# A nanobody against uracil-DNA glycosylase

This site on uracil-DNA glycosylase from Hyphomicrobiales poses a mixed chemical problem. A helix and neighbouring strand present nonpolar side chains, while charged groups and loop backbone lie close by and need polar partners if water is displaced. All structures and binding effects described here come from computation, not measurement.

Target sequence: MTVHTVRAALADFRDANPPGGWADLPFFHDGRADGVAARVDTEIAAGTAITPSPENVFNALTLTPLAQTRVVILGQDPYPTPGDAHGLAFSYVGARRLPASLKVIFTEMAENCACIMPRTGDLSHWARQGVLLLNTALTTQAGRSGAHLRIGWDALTDEVIGALARQERGIVFMLWGARAIARAEQVAAHAGDTGHLVLTSGHPSPLNRKRDFRGNRHFAIANDWLHAGGQAPIDWCLHD

Starting nanobody sequence: EVQLVESGGGLVQAGGSLRLSCVASGIDVGKSLLAWYRQPPGNERDWVATIYRKRIIYADSVKGRFTVSRDNAKNTLYLQMNSLEPEDTATYYCWDSFRAIWGQGTLVTVSS

Modelled complex:
């Protein structure tokens, strides 16, 4: 079904929600989700191109339900070029060369997991295994990085992190860069001294002059943790 | 430089107990993701237990018989092994997941 508005995508997301799923969060029931959707839809009606396409706005939450989430990776907002983003943080489905940050991520992942460097950037394989790839803002304007960072999406991210921090199972939080690392305090505040694994490192962007993402071993460490918890490892390697 | 040094292995009769130590240097055992593994003679290494902060997780084969603890002041990880069986015979290793470092191992032999 072709979806042309964020409001329509939100309706589809709610209809597909399992019991105890993400759409049970207060954000989706107290008018805030509807308010953000209406705000973005006003821009669409005025002719502003929005990324990702509306049908993909909730893709991270759809592909990685609350009950199945084992790992969290946080991003800021979608790639701004139309066609590049599809609703998963860092995931790239565009037709051009892979983004530089994603190449850095793949180099670390391939070294950790002894796999071949991926040639495609679609991270849906991770998401279907319980890796929540969530941006702080689920939309942006085409060509305008950060355009929707302050329209209310961040309240959803706060509630998602809180819901995960309250889970009895151990969640792995992979927090890259200062903005994501600031969320480590939020995890502690919601969870107290729980058994979650919180991994921090510098951001994979080439603009990070410290170049301190490589060597973090987060993909291997996450699998050690999951194995210890009686869970299957994440198959981080991308198979075409 | 990071090092892990295991000790406390030896010969014990079935039903007996041993306490293994893993003394760490260059890391903080209270903040690291640490594990015990064992390698039975002629076999692969098997996971025994993992500790991170207050969370401790055990392999099913050792639950109720083995206990992991640590002493942050001595920077030491412990494995208390009770009700030992001949199948527990193995070289026991300490592992730091954050740094990909193994200790040298300590041999435990359980006689029938």
């Amino acid at each position: 079904m072709t979806v042309h508005t964020v409001r329509a995508a939100l309706a589809d997301f709610r209809d597909a929600n399992p019991p105890g799923g993400w759409a049970d969060l207060p954000f989706f029931h107290d008018g805030r989700a509807d308010g953000v959707a209406a705000r973005v839809d006003t821009e669409i009606a005025a002719g502003t191109a929005i990324t990702p396409s509306p049908e993909n706005v909730f893709n991270a939450l759809t592909l990685t339900p609350l009950a199945q989430t084992r790992v969290v990776i946080l991003g800021q907002d979608p790639y701004p070029t139309p066609g590049d983003a599809h609703g998963l943080a860092f995931s790239y489905v565009g037709a051009r060369r892979l983004p530089a940050s994603l190449k850095v991520i793949f180099t670390e992942m391939a070294e950790n997991c002894a796999c071949i460097m991926p040639r495609t950037g679609d991270l849906s394989h991770w998401a279907r295994q319980g890796v929540l790839l969530l941006n702080t803002a689920l939309t942006t304007q085409a060509g305008r990085s950060g355009a929707h960072l302050r329209i209310g999406w961040d309240a959803l991210t706060d509630e998602v992190i809180g819901a995960l921090a309250r889970q009895e199972r151990g969640i792995v939080f992979m927090l890259w860069g200062a903005r994501a690392i600031a969320r480590a305090e939020q995890v502690a505040a919601h969870a107290g001294d729980t058994g979650h694994l919180v991994l921090t490192s510098g951001h994979p962007s080439p603009l990070n002059r410290k170049r301190d993402f490589r060597g973090n071993r987060h993909f291997a460490i996450a699998n050690d943790w999951l194995h210890a918890g009686g869970q299957a490892p994440i198959d981080w390697c991308l198979h075409d | 430089e990071v090092q892990l040094v295991e000790s406390g292995g030896g010969l014990v009769q079935a039903g007996g107990s041993l306490r293994l130590s893993c003394v760490a240097s260059g890391i903080d055992v209270g903040k690291s993701l640490l594990a015990w593994y064992r390698q039975p003679p002629g076999n692969e290494r098997d996971w025994v237990a993992t500790i991170y902060r207050k969370r401790i997780i055990y392999a099913d084969s050792v639950k109720g018989r083995f206990t992991v603890s640590r002493d942050n002041a001595k920077n030491t990880l412990y494995l208390q092994m009770n009700s030992l069986e001949p199948e527990d015979t193995a070289t026991y290793y300490c592992w730091d997941s954050f740094r990909a470092i193994w200790g040298q191992g300590t041999l435990v032999t359980v006689s029938s």

Numbering is sequential along each chain, not by an antibody scheme; every residue numbered above 112 belongs to the target. Each candidate modifies the current lead, the best design so far.

## CDR3 and its surroundings

The first candidate carries A100->G, in CDR3, where the alanine rests against target R217. With this change, the predicted association seems to improve. G100 only grazes R217, so removing the methyl may ease crowding or free the backbone. The change is kept.

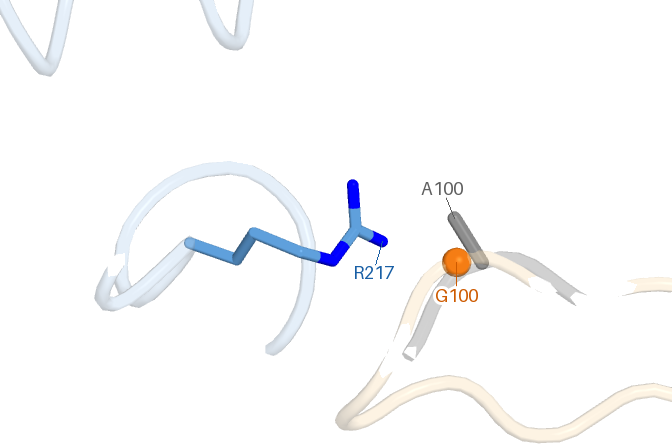
A100->G beside target R217, with the old side chain in gray, the new residue in orange and the target in blue. Each close-up shows one of several predicted models, with close polar atoms joined by dashes; the text follows the consensus of the predictions, so the two can differ.

F98->L replaces a CDR3 ring that lies against target strand residues L197 and L199 and helix residue I221. Benchmarked against the current lead, the variant ranks far lower for predicted binding. Leucine retains only I221, apparently lacking the reach to span this nonpolar patch.

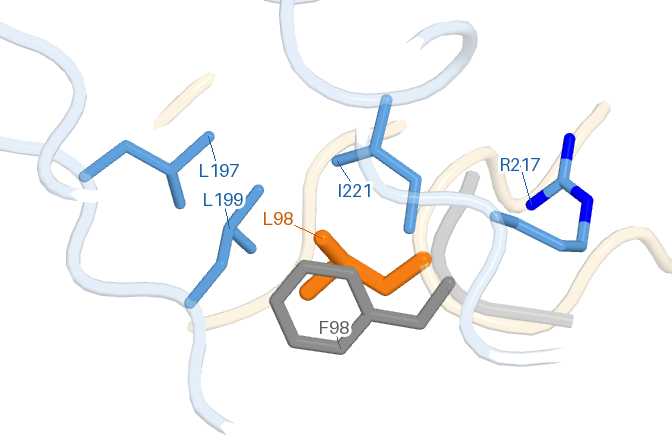
F98->L with target L197, L199, R217 and I221.

R53->I + S97->W + R99->I alters two arginines that skim target D193 and R217, respectively, and a serine that hydrogen-bonds to D224 and, through backbone, to R217. After these changes, the binder is predicted to hold on far more loosely. No reliable pose emerges. Replacing the small polar serine with an indole is a plausible cause, though not an isolated one.

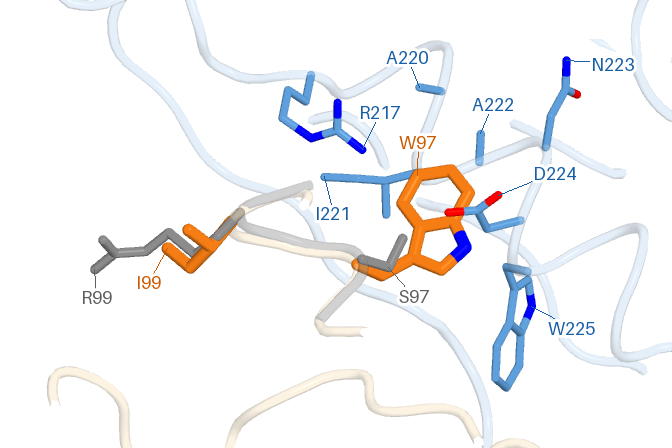
S97->W and R99->I laid onto the earlier pose, near target R217, I221, D224 and W225.

## CDR2 and the nonpolar patch

T50->G removes a CDR2 side chain that touches target helix residue A228. Predicted binding goes down. Glycine makes no lasting contact, suggesting that the threonine supplies useful packing or steadies the local backbone.

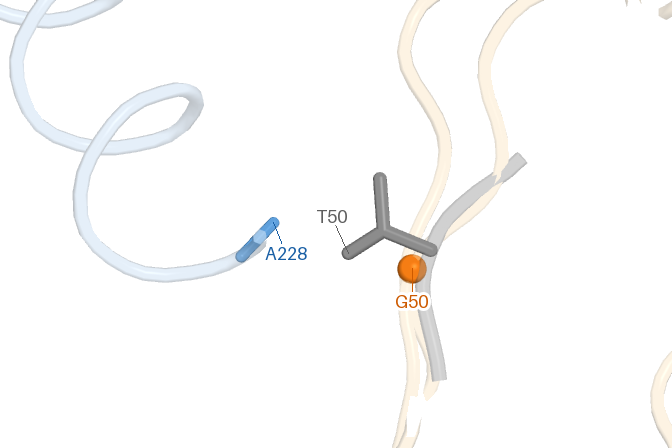
T50->G opposite target A228.

R55->Y replaces a CDR2 arginine that leans on target W225. This variant is a stronger predicted binder than the current lead. Y55 lies along target loop residues D193, T194 and G195 and hydrogen-bonds to the backbone of the first two. A flat ring with a hydroxyl probably suits this exposed backbone, and it is carried forward.

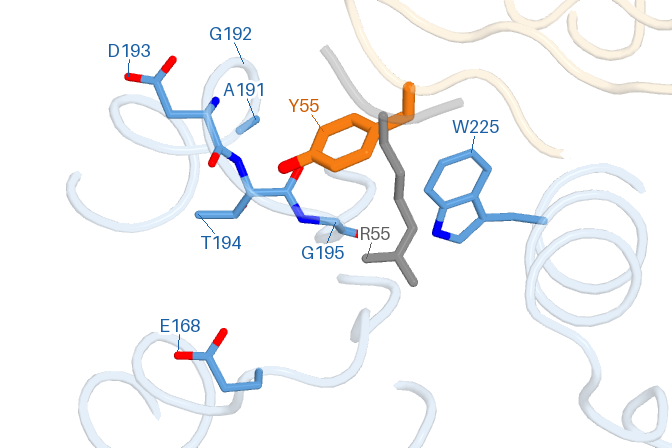
R55->Y with target D193, T194, G195 and W225.

F98->L returns in the Y55 background, where the ring still meets target L197, L199 and I221. If we introduce it, we see far looser modelled binding. The binder cannot be placed with confidence, so the added loop contacts apparently cannot compensate for the missing ring.

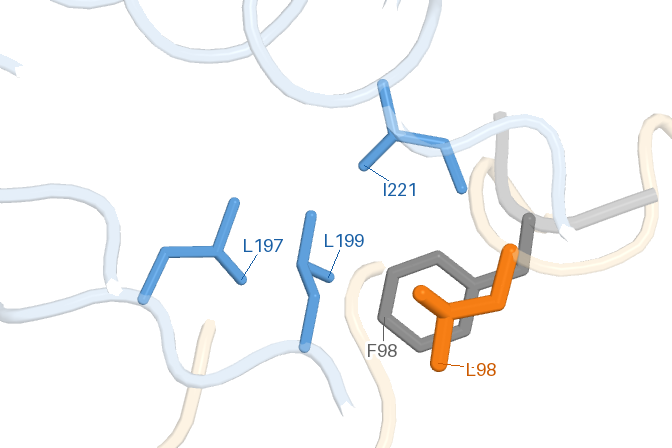
F98->L beside target L197, L199 and I221.

I57->F enlarges a CDR2 side chain that contacts target W225 and A228. With it, the predicted association seems to deteriorate sharply. The pose is uncertain; the ring may fit poorly among its present neighbours, but no contacts establish this.

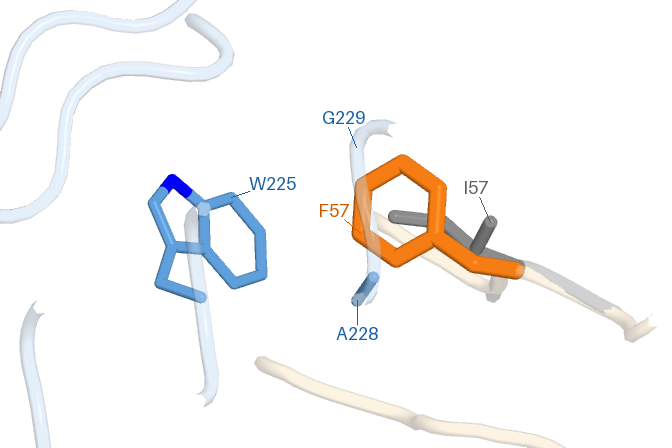
I57->F laid onto the earlier pose, near target W225, A228 and G229.

K54->R + I57->V + F98->Y alters, in order, a salt bridge to target D193, packing against W225 and A228, and the contact with L197, L199 and I221. Against the current lead, it ranks far lower for computed binding. No dependable pose results. Each change is conservative, and although a hydroxyl could be costly in the nonpolar patch, their effects cannot be separated.

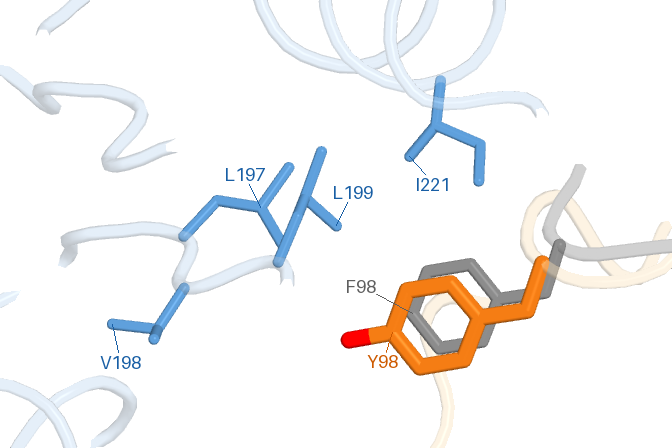
F98->Y with target L197, V198, L199 and I221.

## The R217 edge and the surface around target W225

R99->Y replaces a CDR3 arginine that only brushes target R217. Afterwards, the binder is expected to hold the target far more loosely. Its placement is unresolved, and so faint an original contact does not explain the loss. R99 may instead support the shape of CDR3.

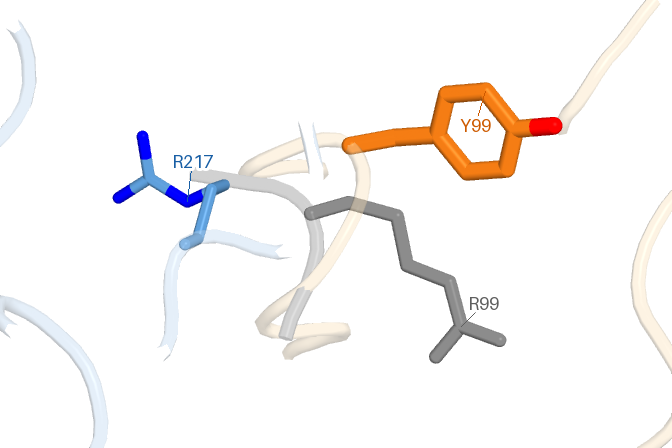
R99->Y beside target R217.

Y52->W + R99->W + G100->F changes a CDR2 tyrosine lying against target L197 and W225, plus two residues that graze R217. Predicted binding falls steeply. No credible pose remains. Three larger rings may overcrowd the interface, although losing R99 could itself suffice.

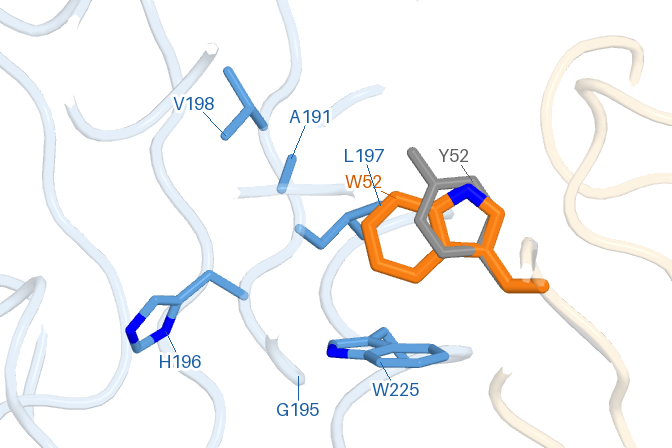
Y52->W laid onto the earlier pose, near target G195, H196, L197 and W225.

D28->T + L33->N + Y55->R changes two CDR1 residues, the first without steady contact and the second touching target W225, and removes the tyrosine bonded to the D193 and T194 backbone. The variant is a far weaker predicted binder than the current lead. It has no settled pose. Undoing the tyrosine's gain probably contributes, as may a polar amide beside W225.

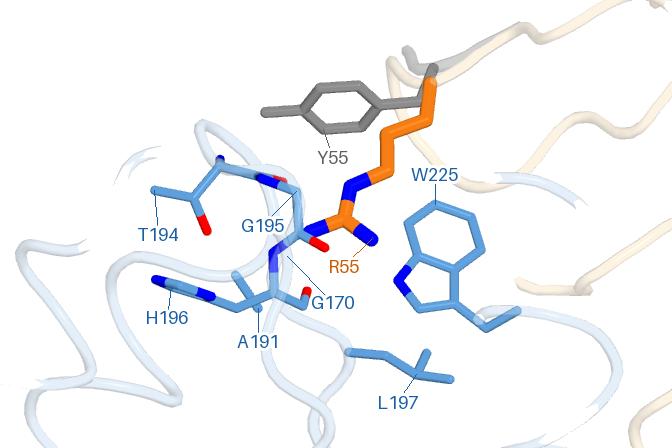
Y55->R laid onto the earlier pose, near target T194, G195, L197 and W225.

L33->M + R53->K + I57->R changes the leucine touching target W225, an arginine now without steady contact, and the isoleucine against W225 and A228. If we introduce all three, we see tighter predicted binding. M33 reaches L197 as well as W225, K53 stays unengaged, and R57 touches only A228. The flexible methionine may fill the nonpolar surface better, but the gain belongs to the set, which is carried forward.

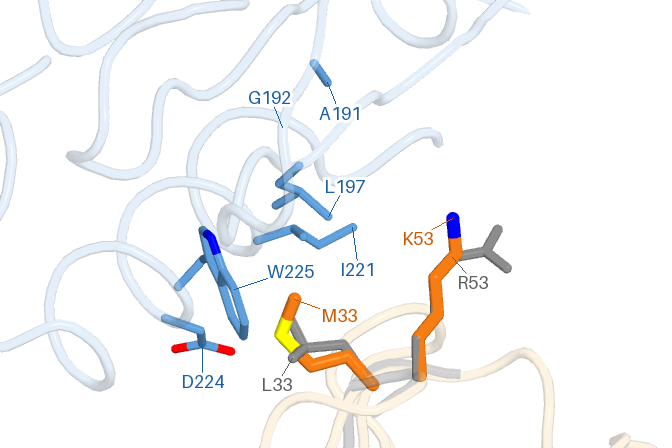
L33->M and R53->K with target A191, G192, L197 and W225.

Y52->F + Y55->K + G100->W alters the ring against target L197 and W225, the ring now bonded to T194 backbone and touching G195 and W225, and the glycine near R217. With these changes, the modelled association seems to deteriorate greatly. No pose is well supported. Lost hydroxyls and added bulk at binder position 100 are both possible causes.

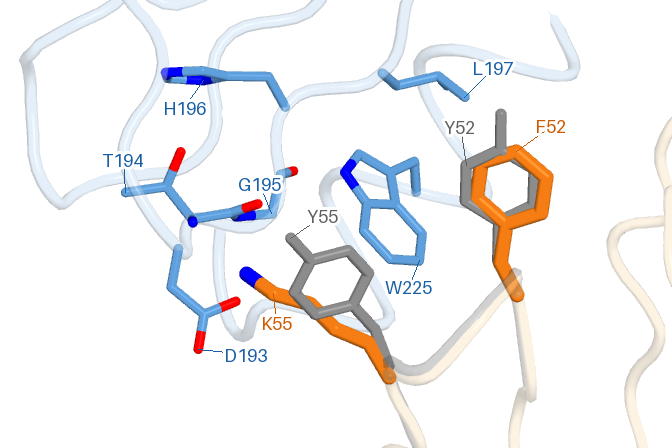
Y55->K and Y52->F laid onto the earlier pose, near target T194, G195, L197 and W225.

## The CDR2 periphery and the target helix

K53->R restores arginine where the lysine has no steady target partner. Benchmarked against the current lead, it ranks about equally for predicted binding. The pose shifts and R53 forms a salt bridge with target E185, whose benefit may be offset by that shift or by desolvation. K53 stays.

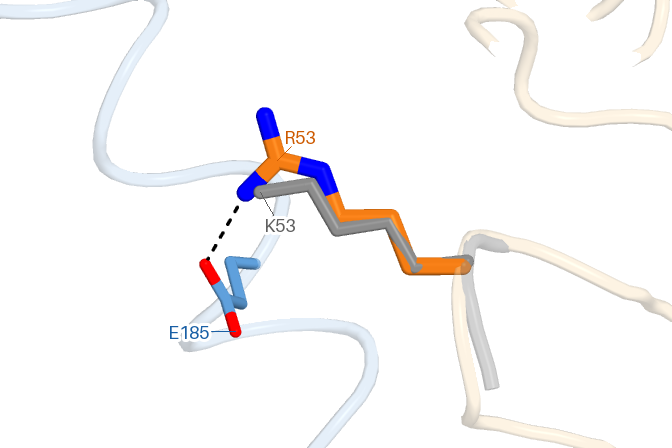
K53->R near target E185, with the old binder laid onto the new pose.

M33->R replaces the methionine that meets target L197 and W225. After this change, the binder is predicted to hold on far more loosely. It cannot be positioned reliably, probably because this nonpolar spot accommodates a charge poorly.

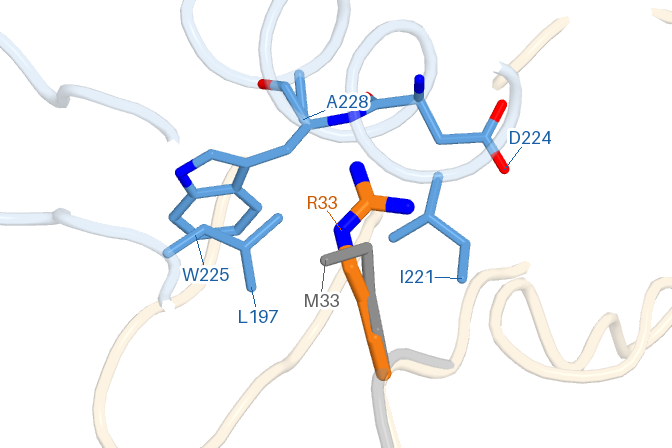
M33->R laid onto the earlier pose, near target L197, I221, D224 and W225.

R57->F replaces an arginine that touches only target A228. Predicted binding goes up. F57 covers W225, A228 and G229, plausibly because the small alanine and glycine let a ring lie close to the helix, and it is kept. Phenylalanine here was strongly disfavored alongside binder L33 and R53, so its value appears to depend on M33, K53 or both.

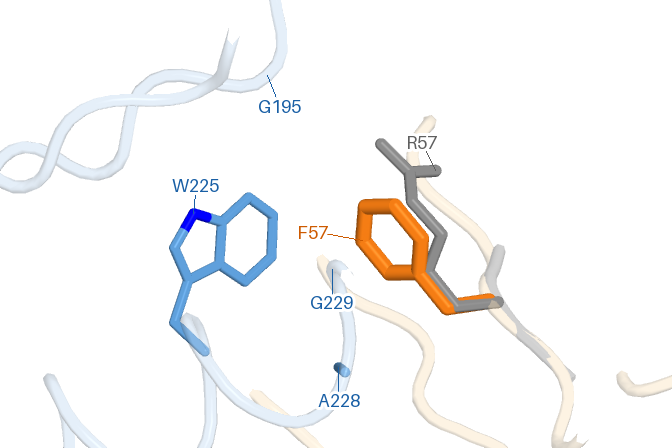
R57->F with target G195, W225, A228 and G229.

## The assembled interface

The best design overall carries L33->M + R53->K + R55->Y + I57->F + A100->G. Its predicted binding is far better than that of the starting nanobody, and its interface is modelled with confidence.

Final sequence: EVQLVESGGGLVQAGGSLRLSCVASGIDVGKSMLAWYRQPPGNERDWVATIYKKYIFYADSVKGRFTVSRDNAKNTLYLQMNSLEPEDTATYYCWDSFRGIWGQGTLVTVSS

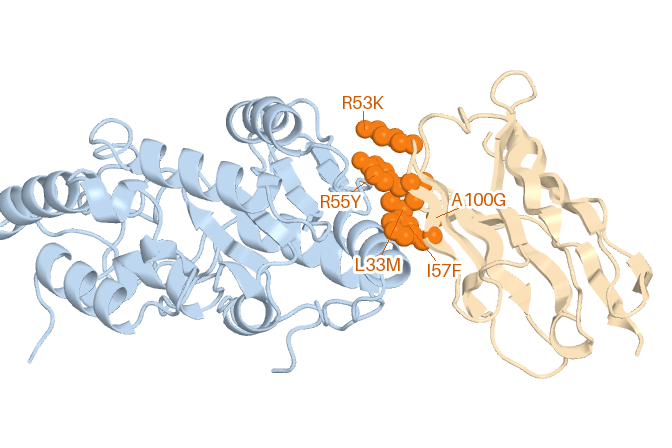
The whole final complex, with the target pale blue, the binder pale orange and side chains that differ from the start as orange spheres.

The predictions favor nonpolar cover around target W225: binder M33 and Y52 bridge it to L197, and F57, in this background, extends to A228 and G229. Binder T50 and framework W47 also meet the helix. At the target loop, the preference is for tyrosine at binder position 55, hydrogen-bonded to backbone, beside the salt bridge from K54 to D193. Binder W95 and S97 hydrogen-bond to target D224, although neither is tested alone.

In CDR3, the predictions favor glycine at 100, arginine over tyrosine at 99, and phenylalanine over leucine at 98, even though F98 retains only its I221 contact in the final model. They disfavor arginine at 33, glycine at 50, and the tested combinations that add bulky rings to CDR3.